# Side-chain swaps in a nanobody against Immunity protein 50

The target, Immunity protein 50: MNVKVADILDENRVVVQVERNEFIAEWDGDKPERNESYAVEMDIDDELIWKTNICFSSENDNVIIQKDKGIKIVAKLDYNSEDNLATLKVYDSIVLIDIEGIKQDISNEWVEINCDSIRVSNINL

The starting nanobody, numbered sequentially along the chain: EVQLVESGGGLVQPGGSLTLSCAASGFTVSDYLMAWYRQAPGKKRELVAGILGKKSIFYMDSVKGRFTISRDNAKNSVYLQMNSLRAEDTAVYYCATVDYRKSGYRIRQEDMLWGQGTLVTVSS

Every structure and outcome here is a computational prediction, not a laboratory measurement.

## Step 1: L52I

Introduced into the starting design, the CDR2 swap L52I produced a gain in predicted binding. Leucine had rested against target L85 alone, whereas isoleucine reached both L85 and L96, and binder M60 also met target D92. The differently branched side chain probably covered this hydrophobic patch better. I52 was carried forward.

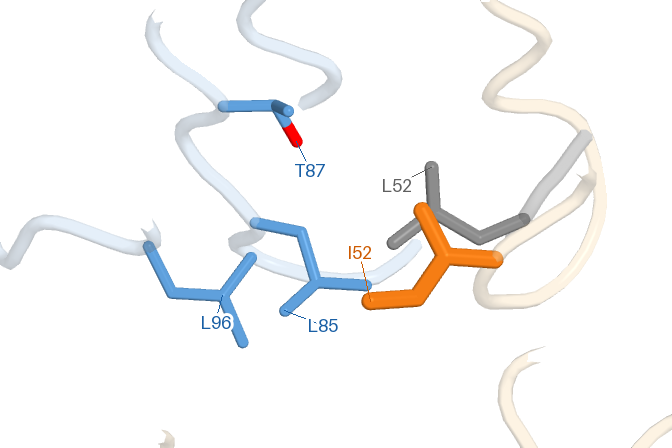
L52I near target L85, T87 and L96, with the old side chain gray, the new one orange and target residues blue. Here and below, any dashes link polar atoms that lie close in one sampled model; a bond that most other predictions lack is treated as absent in the text.

## Step 2: I52L and R106E

When I52L and R106E were introduced together, predicted binding weakened sharply. Leucine gave up the contact with target L96. In CDR3, R106 had formed salt bridges with target D43 and D45; glutamate instead lay against target M1, E41, M42, S93 and V95 in a shifted pose. Reversing a charge beside acidic residues plausibly added to the cost of undoing step 1. Neither swap was kept.

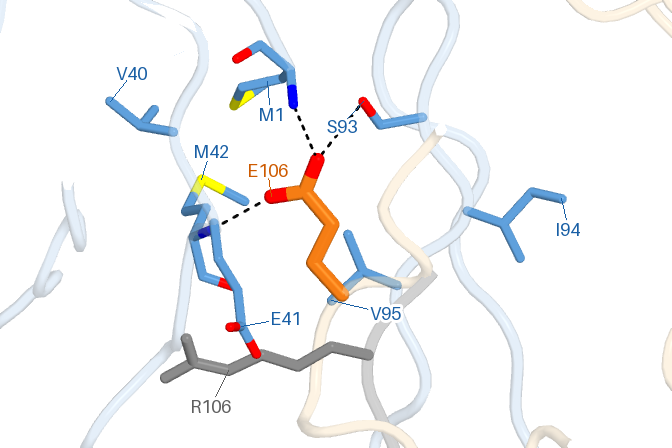
R106E near target M1, E41, M42 and S93, with the old binder laid onto the new pose.

## Step 3: Y105V and R108K

There was reason to expect much weaker binding from Y105V with R108K, both in CDR3. Y105 had only grazed target L85 and L96, while R108 had paired with target D28, leaned on E41 and hydrogen-bonded to S121. The variant could not be placed reliably on the target, leaving no new contacts to interpret and no way to divide the blame. Both swaps were dropped.

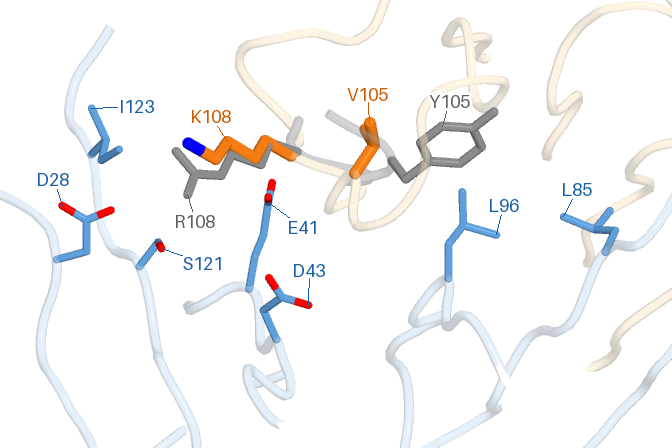
Y105V and R108K with target D28, E41, L85, L96 and S121.

## Step 4: Q109K

In the Q109K variant, the modelled interaction was greatly weakened. This CDR3 glutamine had made a backbone hydrogen bond to target E41 and packed against I123, but lysine merely brushed both. Binder M60 and R108 also lost contacts with target D92 and E41, respectively. Despite its complementary charge, lysine formed no salt bridge with E41, and Q109 stayed.

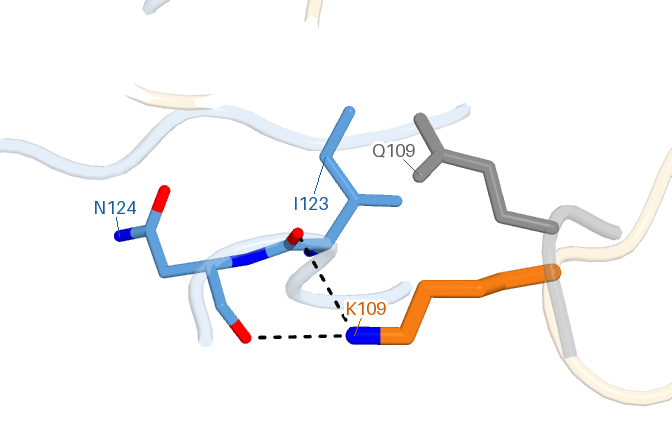
Q109K near target I123 and N124, with the old binder laid onto the new pose.

## Step 5: D111L

Added to the best design so far, D111L produced a gain in computed binding. The CDR3 aspartate had no steady partner, and leucine only skimmed target E41. The pose shifted, however: binder K55 moved from target N80 to E82, K55 and S56 gained backbone hydrogen bonds to target D83, and K54 lost its salt bridge with E82. Removing a negative charge near an acidic surface may have helped, since leucine's own contact explained little. L111 joined I52.

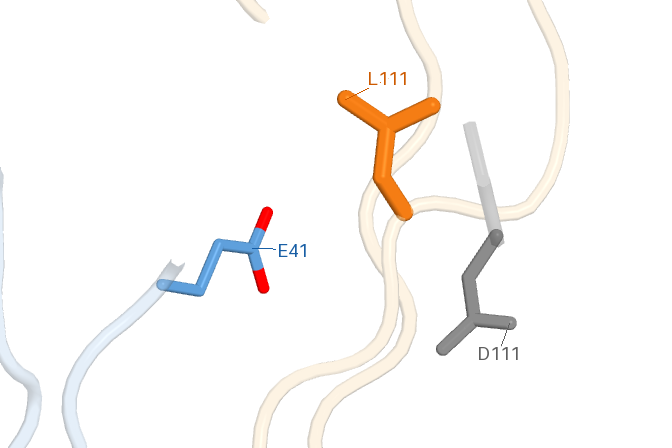
D111L beside target E41.

## Step 6: G53R

With G53R introduced into CDR2, predicted binding fell steeply. Glycine had scarcely reached target D83, whereas arginine packed against it and hydrogen-bonded to its backbone. Over in CDR3, R106 gained a salt bridge with target D45, but I107, R108 and Q109 lost contacts with target D98, R119 and I94, respectively. The added bulk may have disturbed how the loops sat together. G53 was retained.

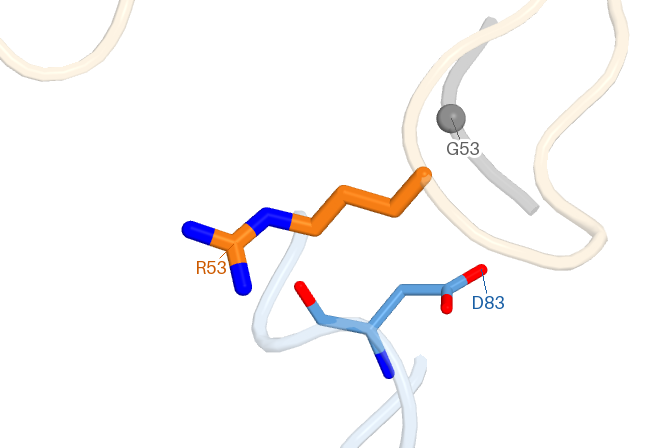
G53R beside target D83.

## Step 7: Y105D

Y105D was expected to make binding much weaker. In the best design so far, the tyrosine lay against target loop residues D46 and E47. Aspartate still touched E47 but put like charges together, and other contacts disappeared, including that of binder I52 with target L96. Repulsion and the loss of the broad ring probably both mattered. Y105 stayed.

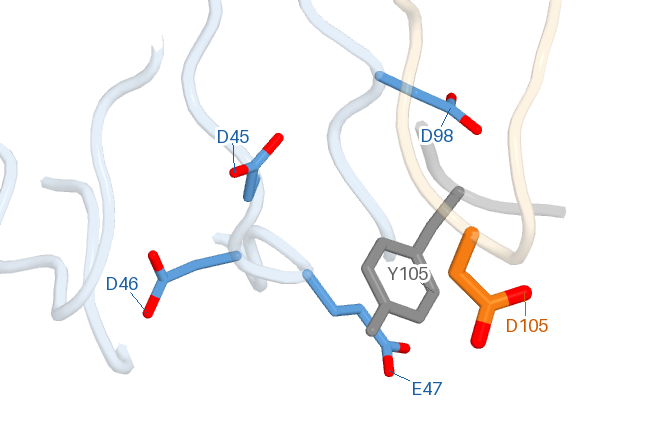
Y105D with target D45, D46, E47 and D98.

## Step 8: F58R and R106D

In the variant carrying F58R and R106D, the predicted interaction was weakened, and the binder took a different pose. F58 in CDR2 had covered target I94; arginine instead formed a salt bridge with target D98. R106 had hydrogen-bonded to the backbone of target D45, whereas aspartate landed near the like charge of target D78. Either swap could have been responsible, and neither was kept.

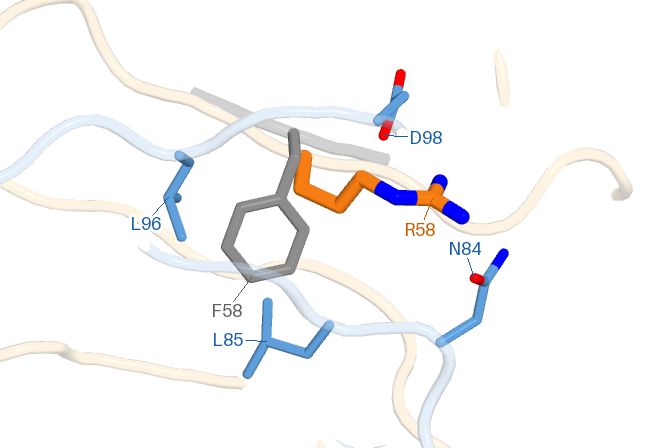
F58R near target L85, L96 and D98, with the old binder laid onto the new pose.

## Step 9: Y100N

Introduced into CDR3, Y100N produced a large loss in predicted binding. The ring had packed against target L96, which the smaller, polar asparagine hardly reached. Binder M60, I107 and R108 lost contacts too, suggesting that the tyrosine helped seat more than its own patch. Y100 was retained.

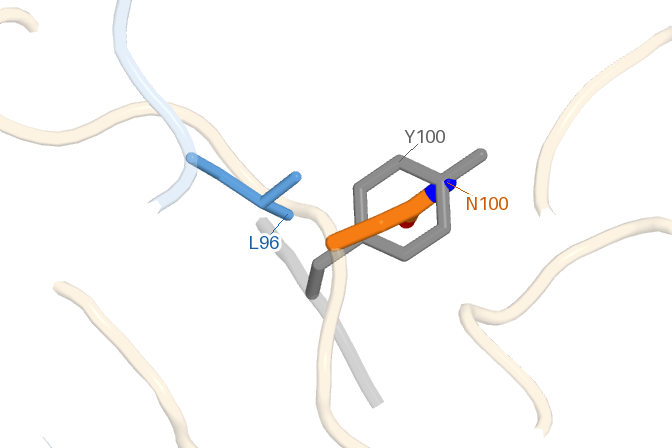
Y100N beside target L96.

## Step 10: Q109R

When Q109R was introduced, computed binding stayed about the same. Glutamine had by now been hydrogen-bonding to the target backbone at I94 and L96. Arginine bonded to the backbone at M42 and I94 and formed salt bridges with target E41 and D43, apparently an even trade. Positive charge alone was therefore unlikely to explain the lysine result, although that came in an earlier pose. Q109 stayed.

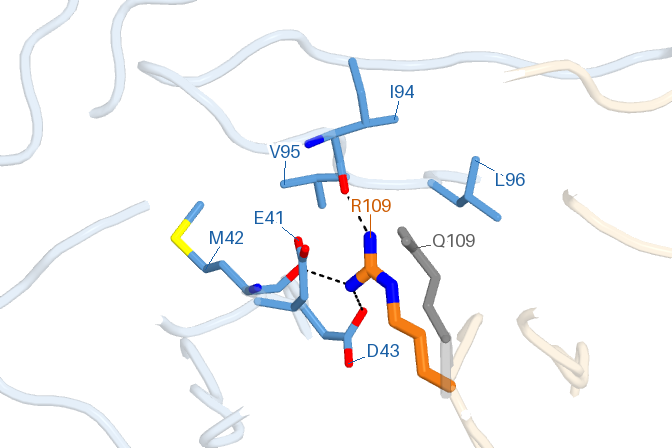
Q109R with target E41, M42, D43, I94 and L96.

## Step 11: I52Y and K55S

There was reason to expect stronger binding from I52Y with K55S. Tyrosine kept the packing against target L85 and L96 and added a hydrogen bond to T87. Serine gave up lysine's salt bridge with target E82 but hydrogen-bonded to N80 and E82, with backbone bonds to N80 and D83. Binder F58 and I107 also gained packing contacts. Both swaps looked well suited to their sites, though their contributions could not be separated, and both were carried forward with L111.

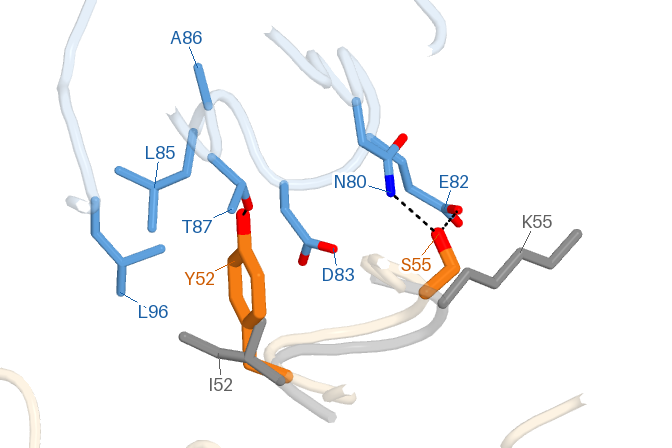
I52Y and K55S with target N80, E82, D83, L85, T87 and L96.

## Step 12: L33H and Y105N

In the L33H and Y105N variant, the modelled interaction was much weakened. Histidine in CDR1 still touched target L96, as leucine had. Asparagine hydrogen-bonded to target E47 but lost tyrosine's contact with D46. The pose shifted, and binder Y52 came away from target L85 and T87. A polar group against L96 or the missing ring at binder position 105 could have contributed. Both swaps were dropped.

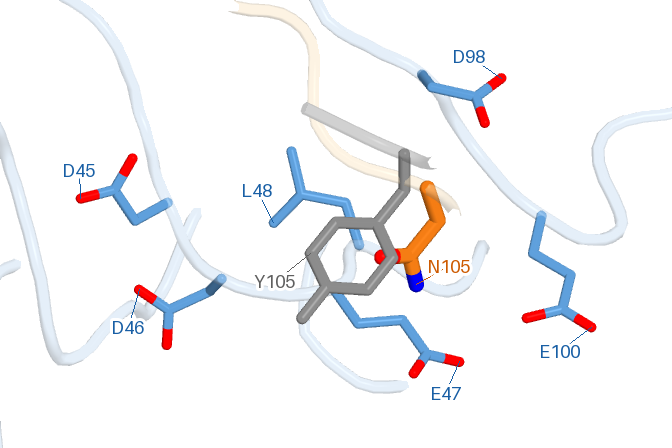
Y105N with target D45, D46, E47 and D98.

## Step 13: S55G

Placed in the best design so far, S55G produced a large loss in predicted binding. Serine's hydrogen bonds to target N80, E82 and D83 gave way to no lasting contact, and binder K54 stopped packing against E82. Glycine lacks the hydroxyl and probably loosened the CDR2 turn, which would explain why the backbone bonds went too. S55 stayed.

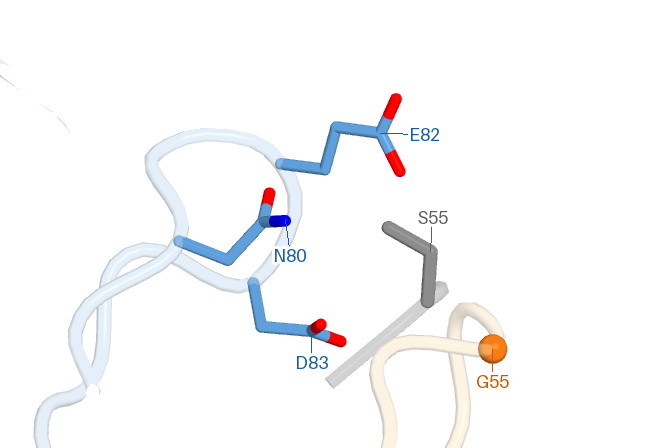
S55G with target N80, E82 and D83.

## Step 14: F58H

Once F58H was introduced, predicted binding weakened. Phenylalanine had rested on target T87 and I94; histidine touched D78, K89 and I94 and hydrogen-bonded to T87. Meanwhile binder Y52 lost its own bond to T87, and S55 lost bonds to target N80 and E82. The polar ring seemed to gain its contacts at the expense of its CDR2 neighbors. F58 was retained.

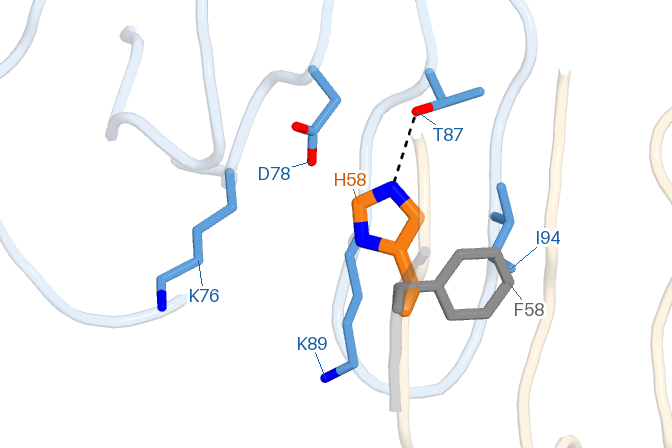
F58H near target D78, T87, K89 and I94, with the old binder laid onto the new pose.

## Step 15: Y100L and R108Y

Y100L with R108Y was expected to make binding far weaker. Leucine preserved tyrosine's contact with target L96, while position 108 went from grazing target D43 to having no steady partner. The pose shifted, and binder Y52 lost its hold on target T87 and L96. The small local changes did not explain so large a drop, and neither swap was kept.

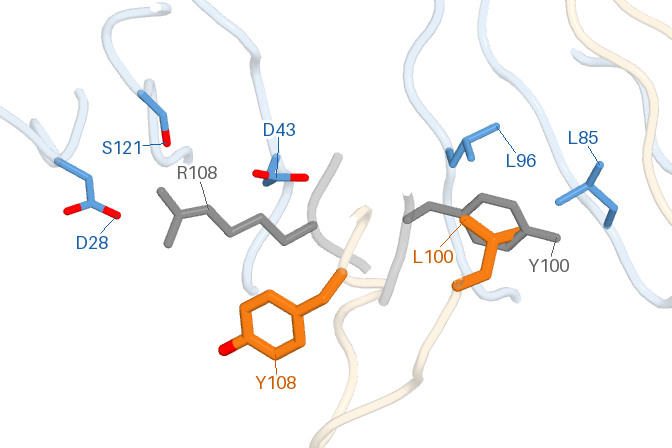
Y100L and R108Y with target D28, D43, L85, L96 and S121.

## The design with L52Y, K55S and D111L

The best design overall came from step 11 and was predicted to bind far better than the start, with a confidently modelled interface.

Its sequence: EVQLVESGGGLVQPGGSLTLSCAASGFTVSDYLMAWYRQAPGKKRELVAGIYGKSSIFYMDSVKGRFTISRDNAKNSVYLQMNSLRAEDTAVYYCATVDYRKSGYRIRQELMLWGQGTLVTVSS

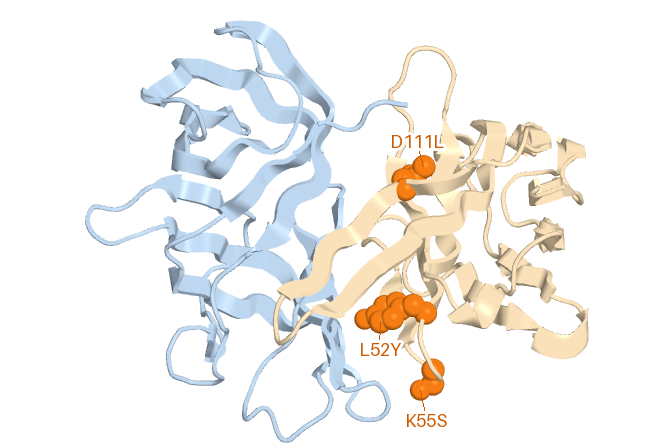
The whole final complex, with the target pale blue, the binder pale orange and side chains that differ from the start as orange spheres.

## What the predictions favored

The predictions favored hydrophobic cover for target strand residues L85, I94 and L96, supplied by binder aromatics Y52, F58 and Y100 together with L33, L47 and I107. Around that patch they favored hydrogen bonds: binder Y52 to target T87, S55 and S56 to the target's N80 to D83 stretch, and glutamine or arginine at 109 to the target backbone. Along the target's acidic D45 to E47 loop, the preferred binder had tyrosine at 105 and arginine at 106, and at 111 leucine did better than aspartate.

They argued against aspartate at binder position 105, and probably against acids at 106, which were only tried alongside other swaps. They also disfavored arginine's bulk at 53, glycine at 55, histidine at 58, asparagine at 100 and lysine at 109. A new local contact was rarely worth having if it disturbed the way CDR2 and CDR3 sat together on the target.